# Mutating a nanobody against a nucleotidyltransferase domain

The binder covers the target's N-terminal helix, a neighbouring helical turn and a strand near the C-terminus. The target is a nucleotidyltransferase domain-containing protein from the Bacteroidota/Chlorobiota group, possibly just one domain of it.

Target: MVKRHNRAILIAKKYIDHLRKNNIKVEKAYLYGSYANGRAHKDSDIDIVVVSSEFKGSRYDESVRLAKLRRPINLHISPLAYNPKDFTKQNLIPYEAMTNGIRIA

Starting nanobody: QVQLVESGGGLVQPGRSLRLSCAASGYTISTEYVAWYRQAPGKQRELVASIFPNGKGKYADSVKGRFTISRDNGKNTVYLQMNSLKPEDTAVYYCNVVVYNYWGQGTQVTVSS

Backbone model:
């Protein structure tokens, strides 16, 4: 379904814009997972990695903060926060995002 | 300066084929999500096909089985092969690189007897 995947990518971009309006400095962002490889279903999560040097707390806490900001956009968004120092191919999710992901910021 | 240039359009008879090209300059599109849209006069622009970083193509139902999207990373170009063309395929075709919201100028495809 070309329409489903294209819509999810546009929703992801809208979410990044919303993060920026809420004073989050988004340096890079990737869509990864099933929406990035064309295998998504209607119930699939929209998996997004957000990279910012401002994410200095735990990944869990920063990701929860990002998740709270999804509500006016789309509840299927599954955000994951990375500081640039941890956003390397030595880590599983960054590797997947950089290798097979769709860059959205 | 980033540019996308569509080409390969023309006037063809029903049942014929055309191959559209979307050539990028000013940056590399080899791993980008790229979409082809079309717009007929007086109609909304509609999504036709897209290509994912892994090379997978997805298609609107109206063109599935007739159109094939592909890319040549060596030429920094995405293609739309359009077979079994119908009068309903008449439109201006645009390519779009979603991450940067880059659009080309479009190329006209006219399918008429």
């Amino acid at each position: 379904m070309v329409k489903r995947h294209n819509r999810a990518i546009l929703i992801a971009k809208k979410y990044i814009d919303h993060l920026r309006k809420n004073n989050i400095k988004v340096e890079k962002a990737y869509l990864y997972g099933s929406y990035a490889n064309g295998r998504a279903h209607k119930d699939s999560d929209i998996d997004i990695v957000v990279v910012s040097s401002e994410f200095k707390g735990s990944r869990y806490d920063e990701s929860v903060r990002l998740a709270k900001l999804r509500r006016p956009i789309n509840l299927h968004i599954s955000p994951l926060a990375y500081n640039p120092k941890d956003f390397t191919k030595q880590n599983l999710i960054p590797y997947e995002a950089m290798t097979n992901g769709i860059r959205i910021a | 300066q980033v540019q996308l240039v569509e080409s390969g359009g023309g006037l063809v008879q029903p049942g014929r084929s055309l191959r559209l090209s979307c050539a990028a300059s000013g940056y590399t599109i080899s791993t980008e999500y790229v979409a082809w849209y079309r717009q007929a006069p007086g109609k909304q622009r509609e999504l036709v096909a897209s290509i994912f970083p892994n090379g997978k193509g997805k298609y609107a139902d109206s063109v599935k089985g007739r159109f094939t999207i592909s890319r040549d990373n060596g030429k920094n170009t995405v293609y739309l092969q359009m077979n079994s063309l119908k009068p309903e395929d008449t439109a201006v075709y645009y390519c779009n690189v979603v991450v940067y919201n880059y659009w080309g100028q479009g190329t006209q495809v006219t399918v008429s007897s």

Numbering runs sequentially along each chain, without an antibody scheme. All structures and binding changes here are computed predictions, not observations. Each candidate is built on the reference, the best design so far.

## Candidate 1

Binder phenylalanine 52 goes to tyrosine, proline 53 to lysine and tyrosine 59 to isoleucine, all in CDR2. Phe52 rests against target His5, Ala36, Asn37, Gly38 and Ile102; Pro53 meets Ile102, and Tyr59 grazes Val2. In silico, these mutations should lower affinity sharply. No reliable placement emerges, leaving the cause unresolved.

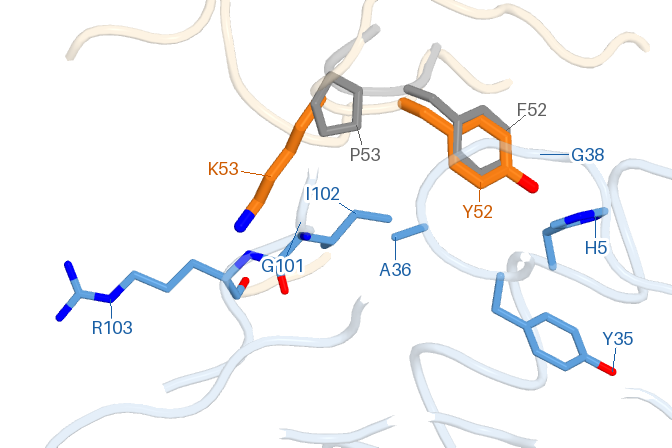
Phenylalanine 52 to tyrosine and proline 53 to lysine, overlaid on the reference pose near target His5, Ala36 and Ile102, with old side chains gray, new ones orange and target residues blue. Dashes in these pictures mark polar contacts in a single prediction; the discussion ignores those that don't recur across predictions.

## Candidate 2

Binder phenylalanine 52 goes to leucine, proline 53 to valine and lysine 58 to arginine. Beside the first two, Lys58 touches target Val2 and hydrogen-bonds to the Gly38 backbone. This combination is flagged as probably far looser than the reference. Its position is uncertain; losing both the aromatic ring and the rigid proline may unsettle CDR2.

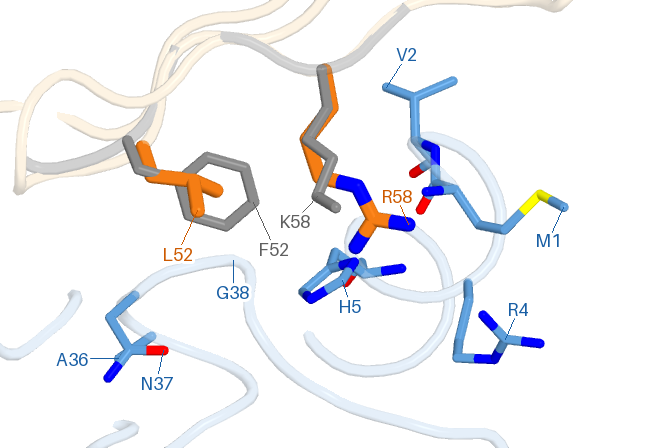
Lysine 58 to arginine and phenylalanine 52 to leucine, overlaid on the reference pose near target Val2, His5 and Gly38.

## Candidate 3

Binder phenylalanine 52 goes to histidine, tyrosine 59 to phenylalanine and valine 99 to aspartate. Val99, in CDR3, contacts target Arg103 and Ile104, and its backbone hydrogen-bonds to Lys13. If these mutations were made, binding would probably be severely compromised. The complex cannot be modelled reliably, perhaps because two hydrophobic contact residues turn polar together.

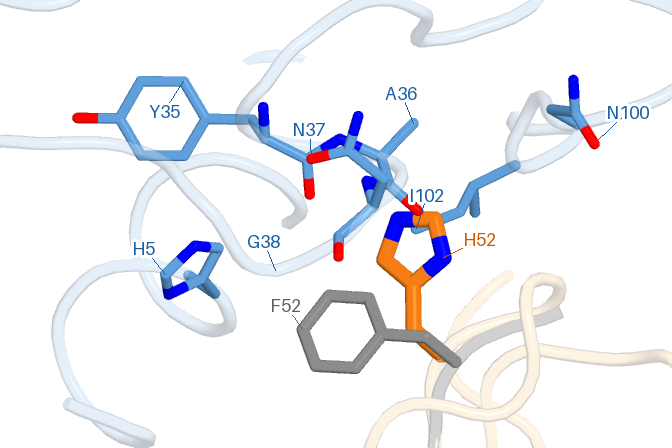
Phenylalanine 52 to histidine, overlaid on the reference pose near target His5, Asn37 and Ile102.

## Candidate 4

Binder tyrosine 33 goes to phenylalanine, alanine 35 to glycine and tyrosine 59 to phenylalanine. In CDR1, Tyr33 hydrogen-bonds to target Asn6 and lies against Ile9 and Ile102, while Ala35 skims Asn6. Predicted binding after these mutations is much worse than the reference's. No dependable arrangement appears. The missing Tyr33 hydroxyl or a more flexible backbone at 35 could contribute.

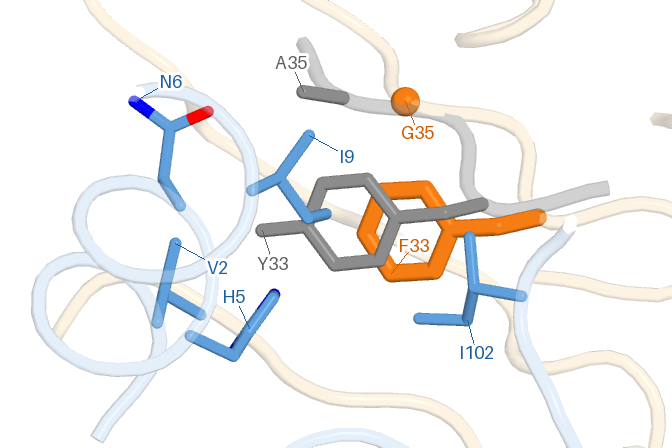
Tyrosine 33 to phenylalanine and alanine 35 to glycine, near target Asn6, Ile9 and Ile102.

## Candidate 5

Binder asparagine 101, a CDR3 residue without lasting target contact, goes to aspartate. Once this mutation is introduced, the modelled interaction weakens. The binder's placement becomes uncertain, which the contacts do not explain.

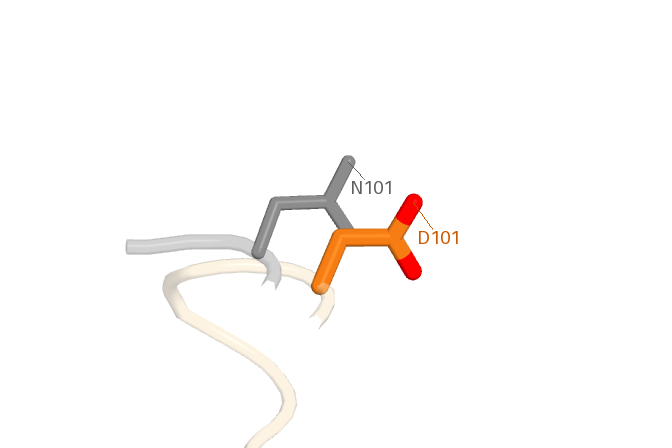
Asparagine 101 to aspartate, with no target residue close enough to draw.

## Candidate 6

Binder lysine 56 goes to arginine, lysine 58 to asparagine and valine 98 to arginine. Both lysines touch target Gly38; Val98, in CDR3, contacts Ile9 and hydrogen-bonds through its backbone to Lys13. This variant is expected to bind far worse. It finds no convincing orientation, possibly because arginine at 98 brings bulk and positive charge to an already basic helix.

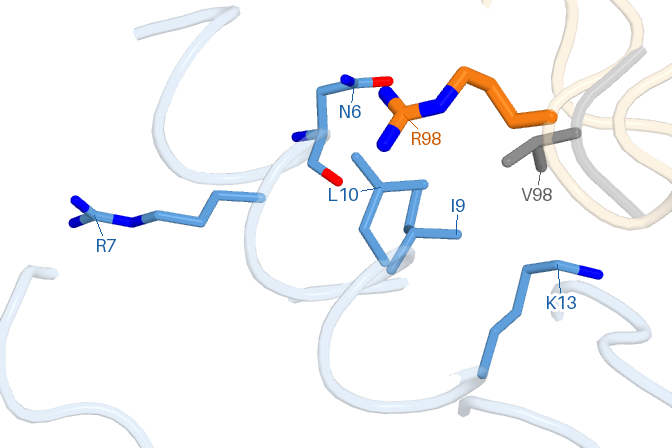
Valine 98 to arginine, overlaid on the reference pose near target Arg7, Ile9 and Lys13.

## Candidate 7

Binder asparagine 54 goes to threonine, lysine 56 to valine and lysine 58 to aspartate. Asn54 hydrogen-bonds to the target's Asn37 backbone, next to the lysines at Gly38. In silico, these mutations should leave affinity about the same.

Thr54 touches target Asn100 instead, and Val56 keeps no lasting contact. Asp58 meets Met1 and hydrogen-bonds to His5 and the Val2 backbone. Gains and losses may cancel. The starting design remains the reference.

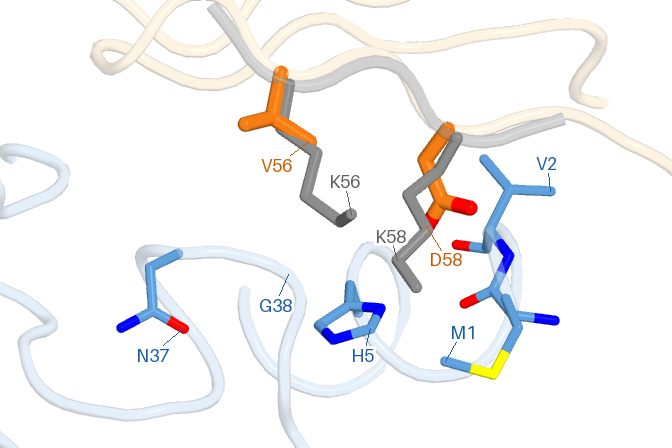
Lysine 58 to aspartate and lysine 56 to valine, near target Met1, Val2, His5 and Gly38.

## Candidate 8

Binder asparagine 54 goes to threonine, lysine 56 to valine and valine 98 to threonine, altering residues that touch target Asn37, Gly38 and Ile9, respectively. This set is flagged as probably tighter than the reference, and all three are carried forward.

Thr54 contacts target Asn100, Val56 brushes Asn37, and binder Val99 loses Arg103. Thr98 hydrogen-bonds to Asn6 and touches Leu10. Threonine keeps valine's shape while adding a hydroxyl, plausibly suiting this partly polar helix face, though its contribution is not isolated.

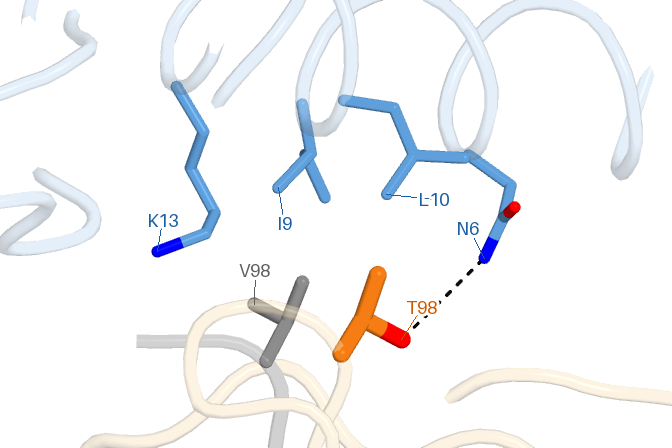
Valine 98 to threonine, near target Asn6, Ile9, Leu10 and Lys13.

## Candidate 9

Binder alanine 35 goes to asparagine, threonine 54 to asparagine and threonine 98 to tyrosine. Ala35 skims target Asn6, Thr54 touches Asn100, and Thr98 bonds to Asn6. If these mutations were made, binding would probably be little changed, so the reference stays.

Asn35 still only skims target Asn6, Asn54 returns to Asn37, and Tyr98 lies against Asn6 and Ile9 without the hydrogen bond. Binder Pro53 gains target Asn100, while binder Leu47 and Lys58 lose helix contacts, suggesting an even trade.

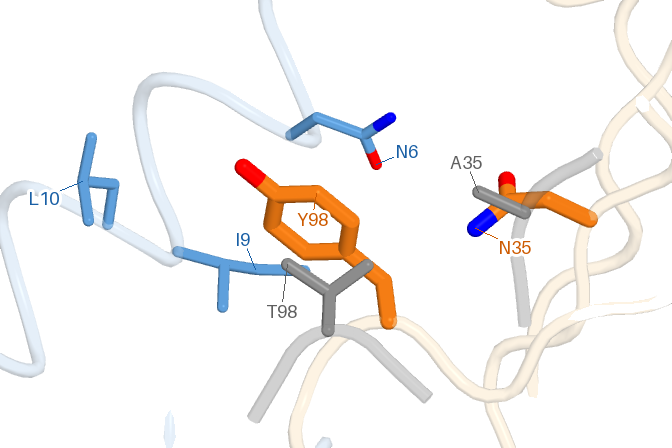
Threonine 98 to tyrosine and alanine 35 to asparagine, near target Asn6, Ile9 and Leu10.

## Candidate 10

Binder tyrosine 59, which grazes target Val2, goes to glutamate. Computed binding after this mutation is worse than the reference's. Glu59 makes the same faint contact, and binder Thr98 gains a backbone hydrogen bond to target Lys13. Neither explains the loss; the tyrosine may support the nanobody's own structure.

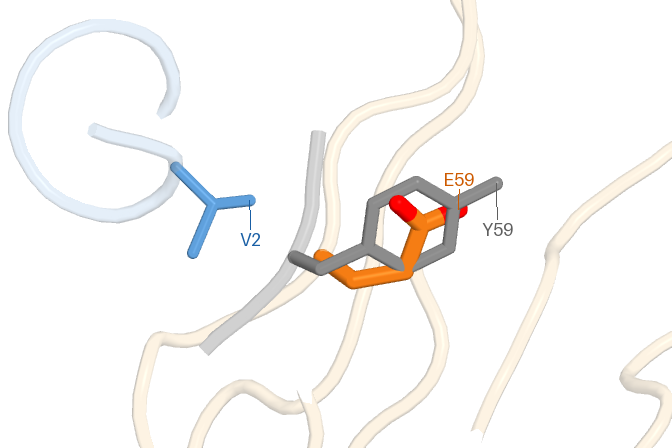
Tyrosine 59 to glutamate, near target Val2.

## Candidate 11

Binder tyrosine 33 goes to phenylalanine, phenylalanine 52 to histidine and lysine 58 to tyrosine. The original residues engage target Asn6, the His5 and Ala36 patch, and Gly38, respectively. Once these mutations are introduced, the predicted interaction weakens greatly. No trustworthy complex results, and with neighbouring contacts changed together, no single cause can be assigned.

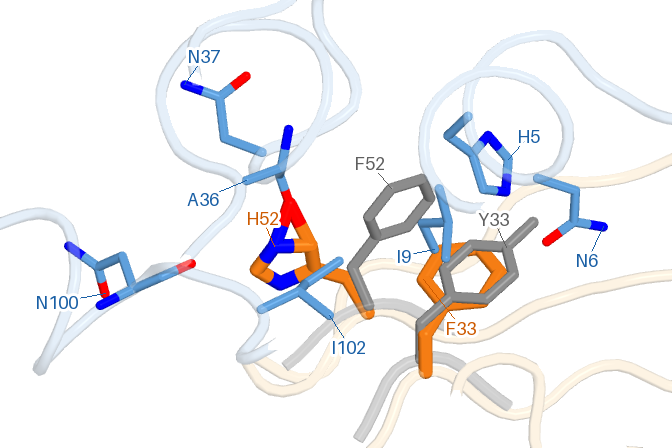
Phenylalanine 52 to histidine and tyrosine 33 to phenylalanine, near target His5, Asn6 and Ile102.

## Candidate 12

Binder lysine 58, touching target Val2 and bonding to the Gly38 backbone, goes to alanine. This variant is predicted to bind better and becomes the reference.

Ala58 keeps only the Val2 contact. Confining a long, positively charged side chain near the target's basic N-terminus may cost more than its hydrogen bond repays.

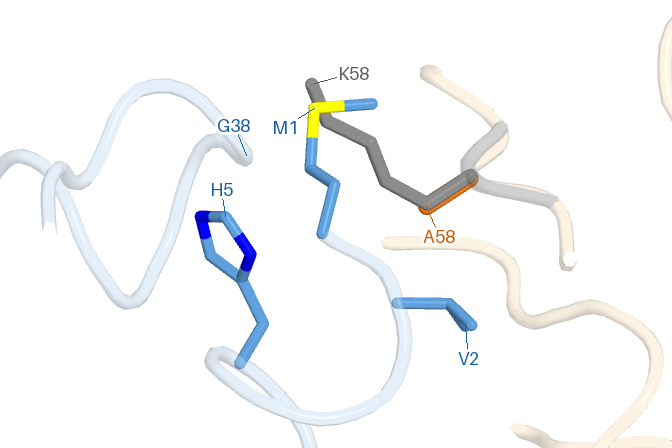
Lysine 58 to alanine, near target Met1, Val2, His5 and Gly38.

## Candidate 13

Binder threonine 54 goes to asparagine, tyrosine 100 to glutamate and asparagine 101 to aspartate. Thr54 touches target Asn100; the two CDR3 residues have no persistent partners. In silico, these mutations should not appreciably alter affinity, and the reference stays.

Asn54 regains its hydrogen bond to the target's Asn37 backbone, Glu100 brushes Lys13, and Asp101 stays clear. Binder Thr98 gains a backbone bond to Lys13 but loses Ile9 and Leu10, perhaps offsetting the gains.

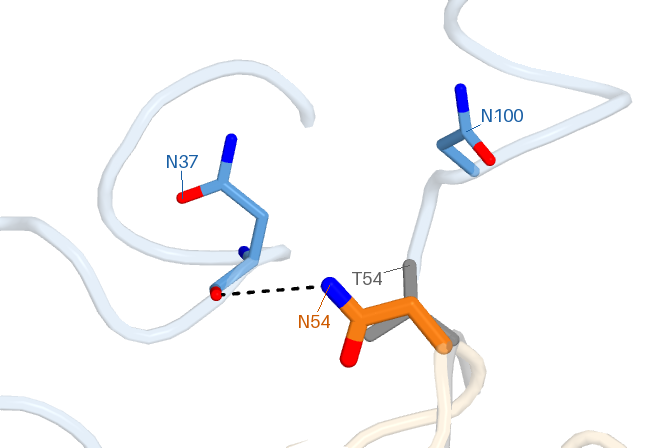
Threonine 54 to asparagine, near target Asn37 and Asn100.

## Candidate 14

Binder threonine 54 goes to asparagine, valine 56 to alanine and tyrosine 100 to glutamate. Thr54 meets target Asn100, Val56 brushes Asn37, and Tyr100 has no regular partner. This combination is flagged as probably tighter and becomes the reference.

Asn54 rests against target Asn37, Ala56 skims it, and Glu100 lightly touches Lys13, where opposite charges may help. Compared with candidate 13, trimming position 56, keeping binder Asn101, or both could explain the advantage.

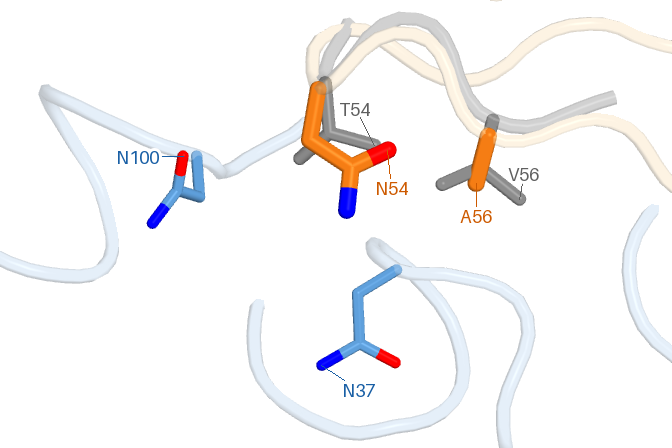
Threonine 54 to asparagine and valine 56 to alanine, near target Asn37 and Asn100.

## Candidate 15

Binder valine 99, which contacts target Ile104 and bonds through its backbone to Lys13, goes to tyrosine. If this mutation were made, binding would probably be badly compromised.

Tyr99 retains those contacts, reaches target Ala105 and hydrogen-bonds to Arg103. Binder Pro53 and Asn54 also gain interactions, but Thr98 loses its bond to target Asn6. The larger ring may displace CDR3, although the contacts alone hardly explain so large a drop.

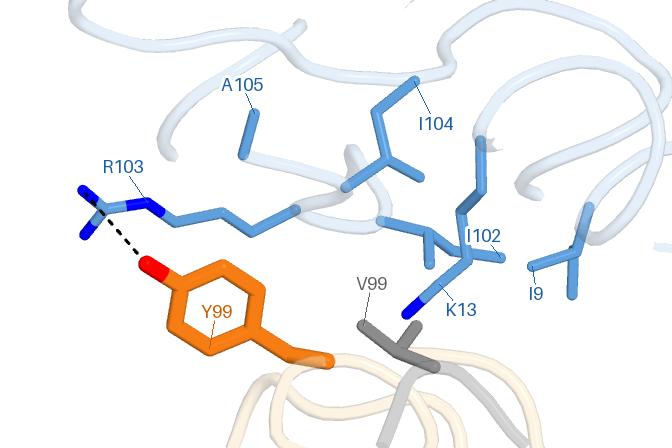
Valine 99 to tyrosine, near target Lys13, Arg103, Ile104 and Ala105.

## Candidate 16

Binder phenylalanine 52, covering target His5, Ala36, Asn37 and Gly38, goes to asparagine. Predicted binding after this mutation is far worse than the reference's, and the binder has no reliable placement. A small polar amide probably cannot replace the ring's broad nonpolar surface, consistent with the earlier losses in candidates that changed this position.

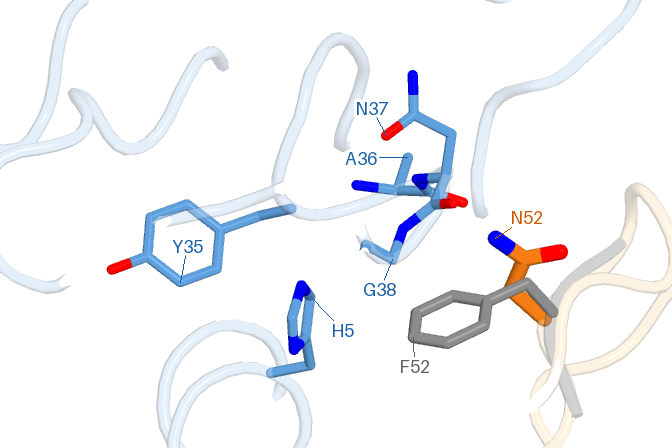
Phenylalanine 52 to asparagine, overlaid on the reference pose near target His5, Ala36, Asn37 and Gly38.

## The resulting design and what the target favors

Candidate 14 is best overall, with a confidently modelled interface and far better predicted binding than the start. It carries lysine 56 to alanine, lysine 58 to alanine, valine 98 to threonine and tyrosine 100 to glutamate.

Final nanobody: QVQLVESGGGLVQPGRSLRLSCAASGYTISTEYVAWYRQAPGKQRELVASIFPNGAGAYADSVKGRFTISRDNGKNTVYLQMNSLKPEDTAVYYCNVTVENYWGQGTQVTVSS

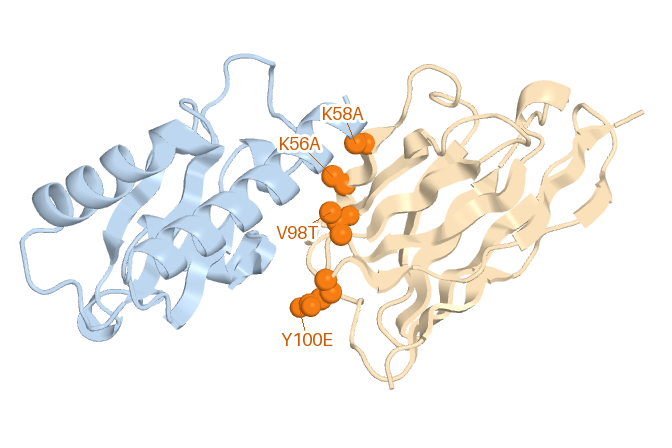
The final complex, with the target pale blue, the binder pale orange and side chains that differ from the start as orange spheres.

The predictions favor keeping binder Phe52 over target His5 and Ala36 to Gly38, with Pro53 against Ile102 and Tyr33 across Asn6, Ile9 and Ile102; the latter two binder residues are only ever changed in groups. Along the target helix, framework Leu47 supplies nonpolar contact, while the hydroxyls of binder Tyr37 and Thr98 suit target Asn6.

They also favor a compact hydrophobic residue at binder position 99, against target Ile104, and a small uncharged one at 58, beside Val2. Ala56 and Glu100 have support only in combination. They disfavor replacing Phe52, enlarging Val99 to tyrosine, and introducing Glu59 or Asp101 alone. Extra contacts do not by themselves mean tighter predicted binding.